# Nanobody variants against an archaeal MIP18 family-like protein

The target is a MIP18 family-like domain-containing protein from the TACK group.

Target sequence: MSGENDVKEKIIQVLREVYDPEIPVNVYDLGLIYGIDVDQEGNVKIEMTLTAVGCPLAGMIAYRVEEAIKENVPEAKKVDIKIVWDPPWTPERITPEGREILRKVFGYDVVEKWMEHYRK

Starting nanobody, numbered sequentially like the target: EVQLLESGGGEVQPGGSLRLSCAASGFTFSGISMSWYRQAPGKQREWVSHISWDGLTNYAESVKGRFTISRDNAKNTLYLQMSSLRAEDTAVYYCARDALPFPREADVWGQGTLVTVKP

Modelled complex:
Amino acid sequence: MSGENDVKEKIIQVLREVYDPEIPVNVYDLGLIYGIDVDQEGNVKIEMTLTAVGCPLAGMIAYRVEEAIKENVPEAKKVDIKIVWDPPWTPERITPEGREILRKVFGYDVVEKWMEHYRK
Amino acid sequence: EVQLLESGGGEVQPGGSLRLSCAASGFTFSGISMSWYRQAPGKQREWVSHISWDGLTNYAESVKGRFTISRDNAKNTLYLQMSSLRAEDTAVYYCARDALPFPREADVWGQGTLVTVKP
Repeated sequence: MSGENDVKEKIIQVLREVYDPEIPVNVYDLGLIYGIDVDQEGNVKIEMTLTAVGCPLAGMIAYRVEEAIKENVPEAKKVDIKIVWDPPWTPERITPEGREILRKVFGYDVVEKWMEHYRK
Repeated sequence: EVQLLESGGGEVQPGGSLRLSCAASGFTFSGISMSWYRQAPGKQREWVSHISWDGLTNYAESVKGRFTISRDNAKNTLYLQMSSLRAEDTAVYYCARDALPFPREADVWGQGTLVTVKP
């Protein structure tokens, strides 16, 4: 239980260093991670999504996540990445930190503009 | 003020080459995906090529293998190297800043640079 939490925290720290190739925010602060499960044997299951269905970069992003965990979390013996589409991702999932990064980069509140588009 | 300024257009013979440049200012260029578009006389503007902030590239089928998009983040400059030019490549070429999350939708445009491929 507590050892699994320590590994999960290491995984989260690693995910904050893995970036989406189109959106200059890490996959954790972009809200792409739906679940992280770690068992006592070091089996890691990650459920994650993408900002657009059918993205041609889906395999690359999953590969980046898998490799980053394998390289930086020695307790992670096996890593399984599952791309899920339900519930659909919305910009509401972007963390406050991710929202501020986007605001600084673009010069306006990107998340608010995205939310307007999703509600149409 | 966000600005995009294209240069490098001109007249060229079929099979020739040109390199277009786009100087960007007023935003964090290195964090933003960029595209080239073109508009031939009497036609709708069409997407040509895209480069992500992370350096991944995509091309319209009509230009694959002939055009190369690149960026120099230190110079805040986007490039389009055009080779094997054809008459149908004649157009005004526009540098564009992509709007998130909508690839192929731009929120800032340059004034354009004319490329003419003569017979």

All structures and binding outcomes here are computed predictions, not measurements.

## 1. H50Y+W53I

Does the H50Y+W53I variant gain or lose affinity compared with the starting design? It loses predicted affinity, so the start is kept.

In the starting binder's CDR2, His50 hydrogen-bonds to target Glu22. Binder Trp53 lies along the target loop from Tyr19 to Pro24 and hydrogen-bonds to the backbone of its Asp20 and Pro21. Isoleucine has neither tryptophan's broad face nor its ring NH, and tyrosine is longer than histidine. Either change could spoil the fit, but the variant cannot be placed reliably on the target.

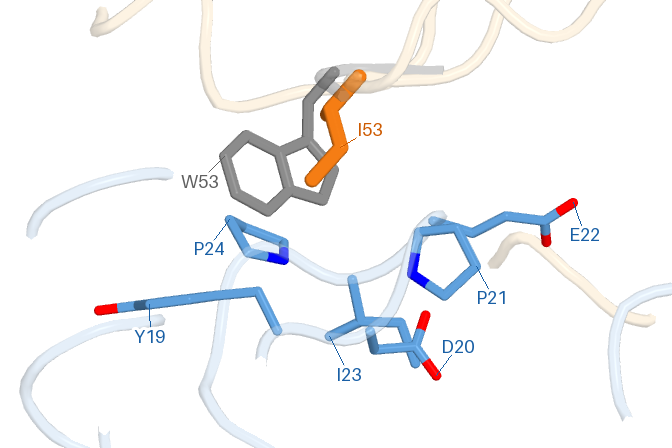
W53I beside the target loop from Tyr19 to Pro24, with the old side chain in gray, the new one in orange and target residues in blue. Dashes in these pictures mark polar contacts in a single prediction; the text counts only contacts that most of the models share.

## 2. D107Y

Does D107Y impair binding to the target? Yes, predicted binding is impaired, and the mutation is dropped.

Asp107, in the binder's CDR3, hydrogen-bonds to Tyr108 in a target loop. With tyrosine in its place, the modelled complex is too uncertain to read. A small, charged hydrogen-bond acceptor may suit this spot better than a bulky ring.

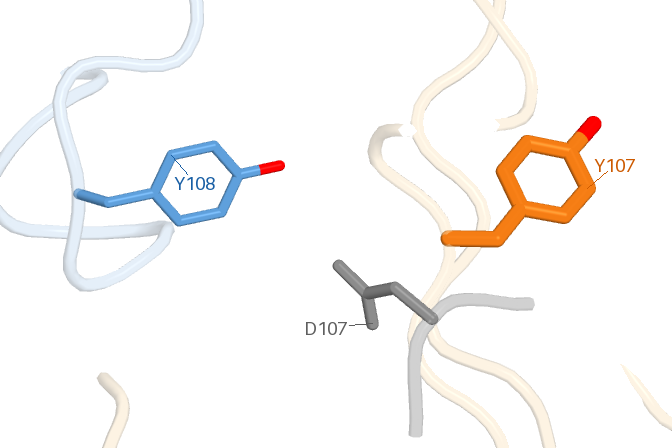
D107Y next to target Tyr108.

## 3. A99L

Does the A99L variant bind more tightly than the starting design? Yes, it is predicted to bind far more tightly and becomes the best design so far.

Ala99 in CDR3 has no lasting contact with the target, whereas leucine reaches Lys113 and Trp114 on a target helix. Covering the tryptophan ring and the lysine's hydrocarbon stem probably buries more nonpolar surface. The rest of CDR3 may settle better too: binder Arg97 gains a hydrogen bond to the backbone of target Phe106, and binder Phe102 now meets target Tyr118.

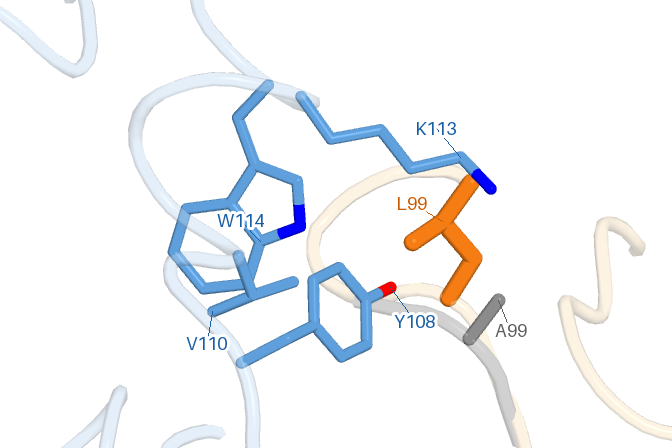
A99L among target Tyr108, Val110, Lys113 and Trp114.

## 4. S52K+D54V

What is the predicted effect of S52K+D54V on binding? Negative. The A99L design stays ahead.

Binder Ser52 hydrogen-bonds to the backbone of target Pro21, and lysine trades that bond for a salt bridge with target Glu22. Valine at binder position 54 still touches Pro21 but gives up the salt bridge to target Arg64. Nearby, binder Ser33 and His50 lose hydrogen bonds to Glu22, and binder Leu56 leaves Pro21. The new charge pair seems not to repay this disruption, though neither mutation can be singled out.

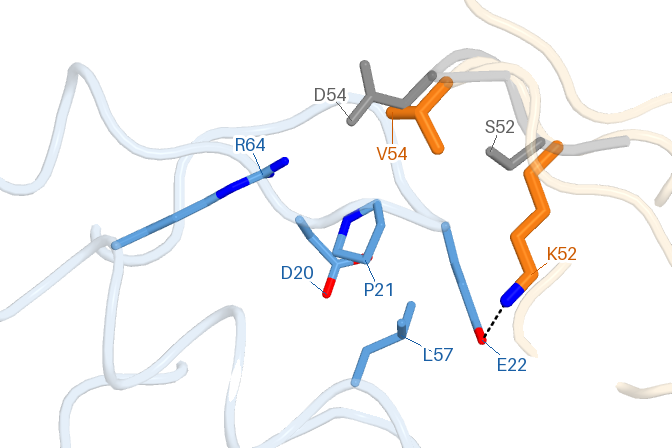
S52K+D54V with target Asp20, Pro21, Glu22, Leu57 and Arg64.

## 5. H50R+D107R

Is it true that H50R+D107R would leave binding unaffected? No, predicted binding drops sharply, and neither mutation is kept.

The pair replaces the binder side chains that hydrogen-bond to target Glu22 and Tyr108, and no trustworthy binding arrangement emerges. Arginine could in principle pair with Glu22, but it may be too long for the space His50 occupies. The charge reversal at binder position 107 could also contribute.

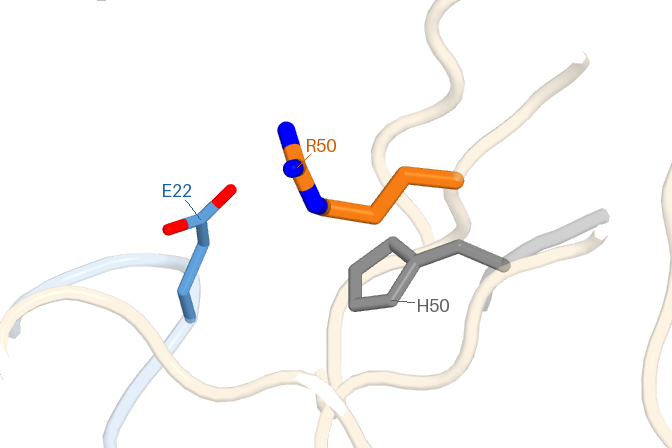
H50R beside target Glu22.

## 6. S52D+F102G

Does S52D+F102G gain or lose affinity against the best design so far? It loses a great deal of predicted affinity and is set aside.

The variant's position on the target is uncertain, so only the old contacts offer clues. Binder Ser52 sits against target Glu22, where an aspartate would bring like charges together. Binder Phe102 covers Trp114, His117 and Tyr118 on the target helix, and glycine removes that side chain while probably loosening CDR3. Either or both could be costly.

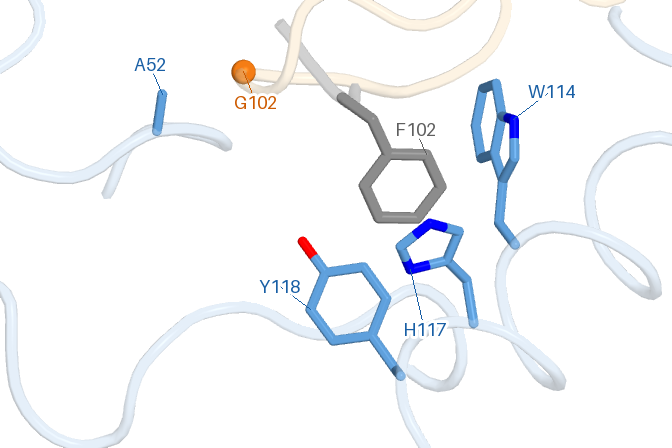
F102G, with the variant laid onto the earlier design's pose, near target Ala52, Trp114, His117 and Tyr118.

## 7. D54Y

Does D54Y impair binding? Yes, modelled binding is weaker, so Asp54 stays.

Binder Asp54 rests on target Pro21 and forms a salt bridge with target Arg64. Tyrosine keeps the proline contact, leans against the arginine and hydrogen-bonds to it. These contacts do not clearly explain the loss, although a large, rigid ring may be awkward here.

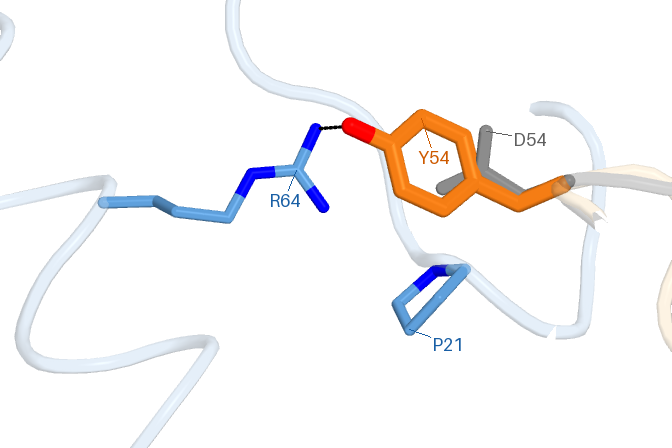
D54Y with target Pro21 and Arg64.

## 8. L99Q

Does the L99Q variant bind more tightly than the best design so far? No, predicted binding is much weaker, and Leu99 is retained.

The binder's leucine fits against target Lys113 and Trp114, while glutamine only grazes target His117. The two side chains are similar in size, but glutamine's polar amide is costly to bury without a partner. Since alanine also fares much worse than leucine, this position appears to need both reach and nonpolar character.

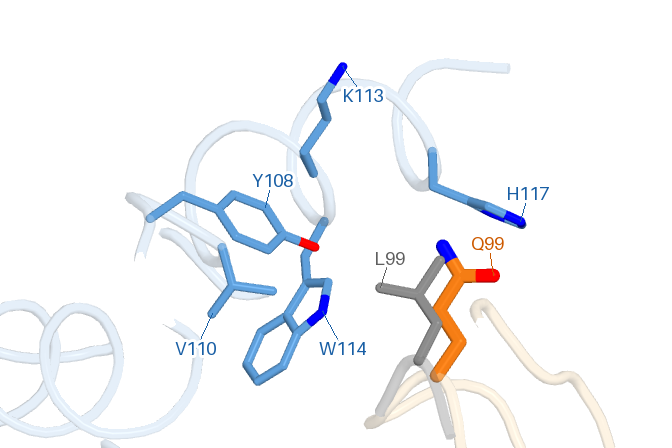
L99Q among target Tyr108, Val110, Lys113, Trp114 and His117.

## 9. R97S+D107W

In brief, what effect is R97S+D107W predicted to have on binding? Strongly negative. Both mutations are discarded.

Binder Arg97 lies against target Phe106 and hydrogen-bonds to its backbone, while binder Asp107 bonds to nearby target Tyr108. Serine is probably too short to stand in for arginine, and tryptophan puts a large ring where a carboxylate was. The complex is not modelled with confidence, and each mutation's share of the loss is unclear.

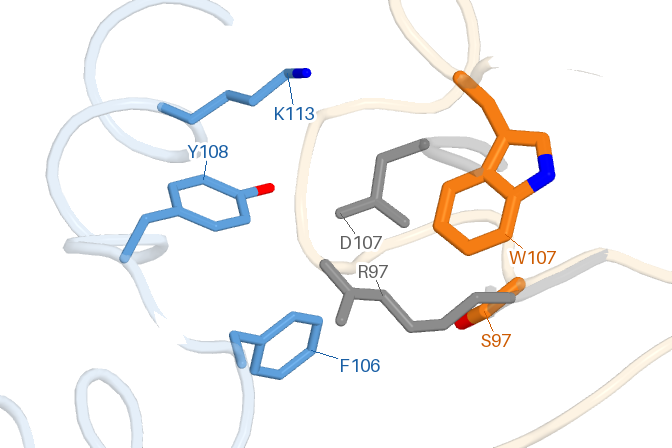
R97S+D107W, with the variant overlaid on the earlier design's pose, beside target Phe106, Tyr108 and Lys113.

## 10. D54K

Is it true that D54K would leave binding unaffected? Yes, predicted binding is essentially unaffected, and the A99L design keeps its place.

Lysine still touches target Pro21, but it replaces the salt bridge to target Arg64 with a close approach of two positive charges. Elsewhere, binder Leu100 picks up target Val53, and binder Trp53 loses its packing against Pro21. Tolerance of a charge reversal suggests that the salt bridge is worth little, or that the flexible lysine allows compensating shifts.

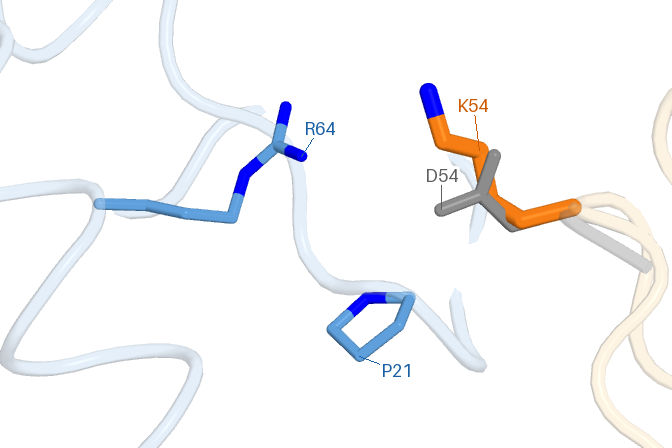
D54K near target Pro21 and Arg64.

## 11. R97A

Does the R97A variant gain or lose affinity? It suffers a large loss of computed affinity and is not carried forward.

Alanine makes no stable target contact, so the binder loses both Arg97's packing against target Phe106 and its hydrogen bond to that residue's backbone. A new salt bridge between binder Asp107 and target Lys113 does not make up the difference. This single mutation suggests that arginine's long stem and hydrogen-bonding tip form an important anchor.

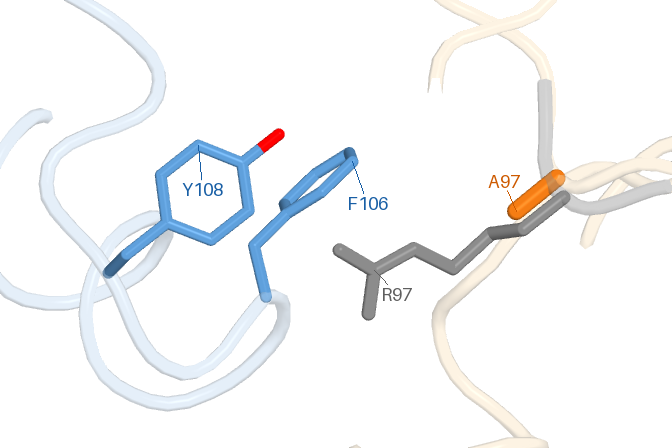
R97A beside target Phe106 and Tyr108.

## 12. G31L+L100P

Does G31L+L100P impair binding? No, it improves predicted binding, and both mutations join A99L in the best design so far.

Gly31 in CDR1 only brushes target Pro24 and Val105, whereas leucine packs against both, although binder Thr28 eases away from Val105. In CDR3, Pro100 preserves Leu100's contacts with target Glu22 and Ile23, along with the hydrogen bond from its own backbone to target Trp114. Leu31 may fill a nonpolar gap and proline may stiffen the loop, but their effects cannot be separated.

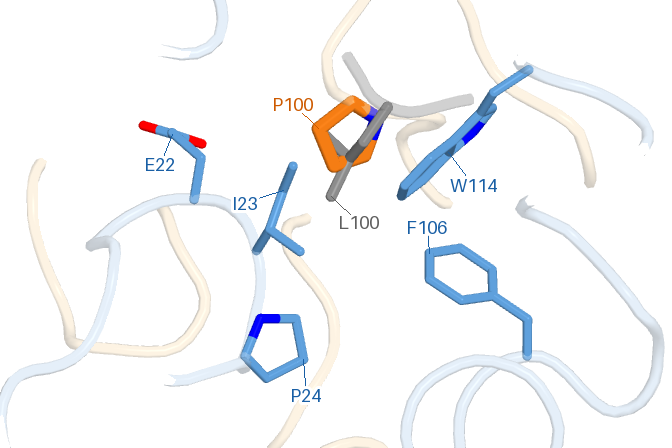
L100P with target Glu22, Ile23, Pro24, Phe106 and Trp114.

## 13. W53Y+R97F

Does W53Y+R97F bind the target more tightly than the best design so far? No, binding is predicted to be far weaker, and the pair is dropped.

Binder Tyr53 keeps much of tryptophan's footprint but loses target Tyr19 and the hydrogen bond to the backbone of target Pro21. Binder Ser52 and Leu56 also lose their hold on that loop. Binder Phe97 touches target Phe106 and Tyr108 but cannot make arginine's hydrogen bond. New contacts from binder Thr28 to target Val105 and from binder Pro100 to target Trp114 fail to compensate. Aromatic packing alone seems a poor substitute at one or both sites.

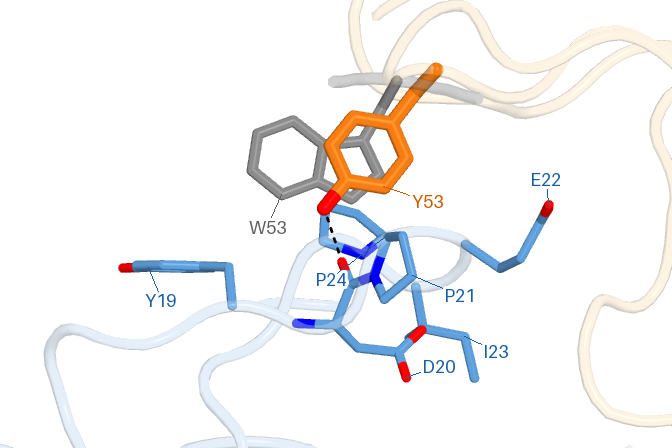
W53Y along the target loop from Tyr19 to Pro24.

## 14. T28W+D107Y

What is the expected effect of T28W+D107Y on binding, in short? Very negative. The best design so far is unchanged.

Thr28 in CDR1 only skims target Val105, while binder Asp107 hydrogen-bonds to target Tyr108. The variant yields no dependable picture of its contacts. D107Y is unfavorable alone in the starting design and probably contributes again, but the part played by Trp28 is unknown.

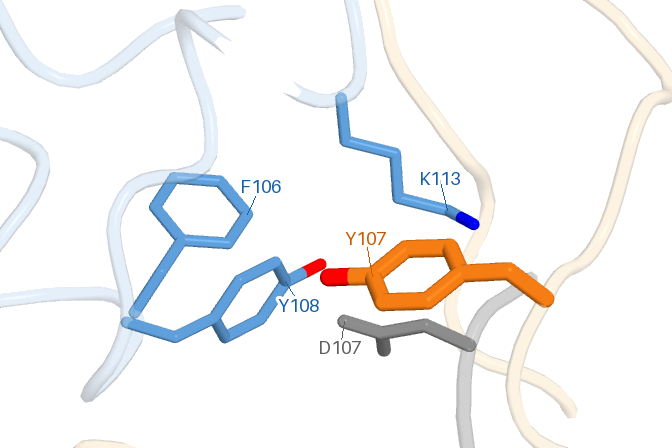
D107Y among target Phe106, Tyr108 and Lys113.

## 15. F102I

Is it true that F102I would leave binding unaffected? No, predicted binding rises, and Ile102 is carried forward.

Isoleucine keeps phenylalanine's contacts with target Trp114 and His117 but no longer reaches target Tyr118, which now hydrogen-bonds to the backbone of binder Pro101. Binder Asp107 also gains packing against target Tyr108. In exchange, the hydrogen bonds from the binder's Pro100 backbone to Trp114 and from binder Glu105 to His117 disappear. The smaller, branched side chain may let CDR3 sit better on the helix, though this mixed trade does not settle the cause.

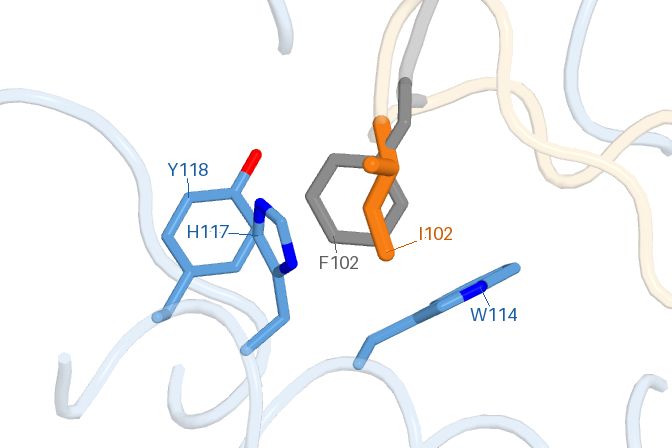
F102I against target Trp114, His117 and Tyr118.

## 16. L31I+I102Y

Compared with the best design so far, does L31I+I102Y gain or lose affinity? It loses predicted affinity, so Leu31 and Ile102 remain.

Binder Ile31 touches target Pro24 and Val105 just as leucine does. Binder Tyr102 contacts target Trp114, His117 and Tyr118 and hydrogen-bonds to the Trp114 backbone. Its neighbors revert to the pattern seen with phenylalanine: binder Pro100 and Glu105 regain their hydrogen bonds, and binder Pro101 loses its bond to Tyr118. Binder Ser33 also loses a bond to target Glu22. This fits a preference for a nonaromatic side chain at position 102, but L31I may share the responsibility.

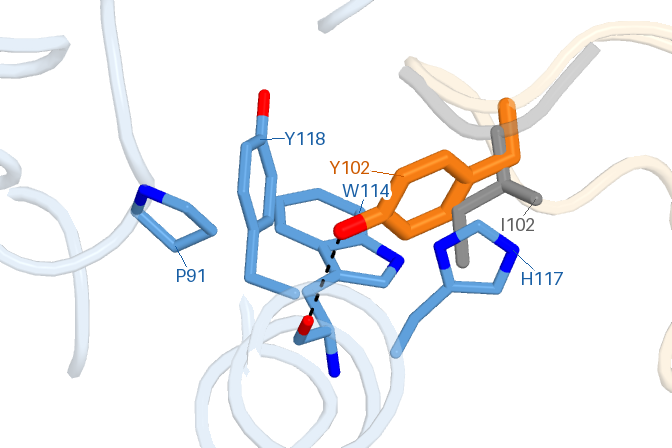
I102Y with target Pro91, Trp114, His117 and Tyr118.

## 17. R97I

Does R97I impair binding? Yes, predicted binding is severely impaired, and Arg97 is kept.

Isoleucine still lies against target Phe106 but cannot hydrogen-bond to its backbone. Binder Leu99 loses target Lys113, which now forms a salt bridge with binder Asp107, and Asp107 stops packing against target Tyr108. Added contacts between binder Thr28 and target Val105 do not rescue the variant. As with the other replacements at position 97, the missing hydrogen bond is a likely cause.

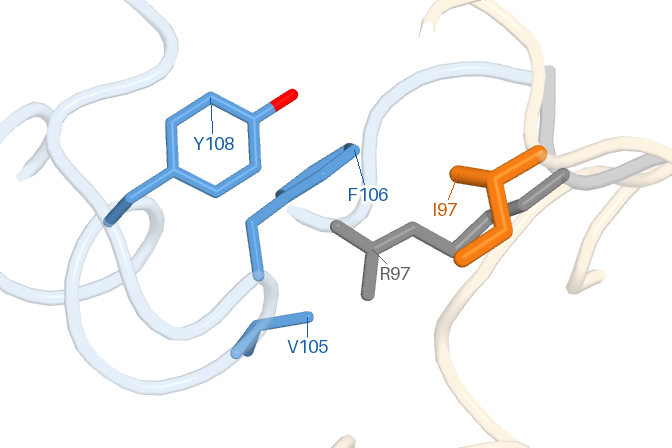
R97I near target Val105, Phe106 and Tyr108.

## Which design comes out best?

The best design is G31L+A99L+L100P+F102I, which is predicted to bind far better than the start and has a confidently modelled interface.

Final sequence: EVQLLESGGGEVQPGGSLRLSCAASGFTFSLISMSWYRQAPGKQREWVSHISWDGLTNYAESVKGRFTISRDNAKNTLYLQMSSLRAEDTAVYYCARDLPPIPREADVWGQGTLVTVKP

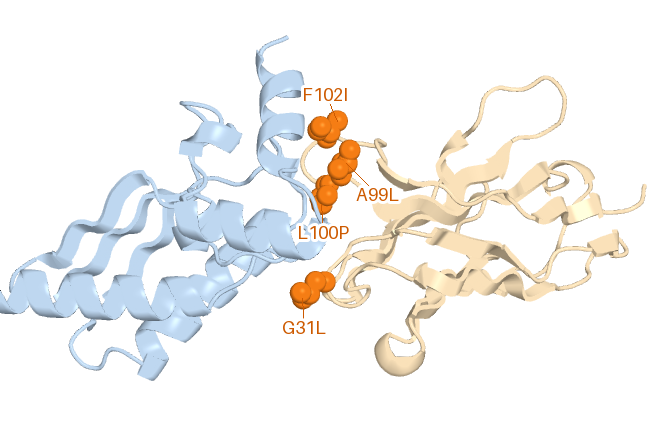
The whole final complex, with the target in pale blue, the binder in pale orange and the side chains that differ from the start as orange spheres.

## What does this target want from a binder?

At the target loop from Tyr19 to Pro24, the predictions favor a broad, hydrogen-bonding Trp53 on the binder, with compact polar Ser33, His50 and Ser52 gathered around target Glu22. That preference rests on contacts and paired mutations. Binder position 54 accepts aspartate or lysine but does less well with tyrosine.

Around target Val105, Phe106 and Tyr108, the clearest preference is for binder Arg97, which reaches the Phe106 backbone. Binder Asp107 adds a hydrogen bond, and binder Leu31 and Ile32 supply nonpolar packing. Along the target helix from Lys113 to Tyr118, the predictions favor aliphatic Leu99 and Ile102 in CDR3, with binder Pro100 and Pro101 between them resting on target Ile23.

The predictions disfavor replacing binder Arg97, a tiny or polar residue at position 99, and tyrosine at 107. Variants that put charged side chains at binder position 50 or 52 also fare poorly, even when the charge complements target Glu22.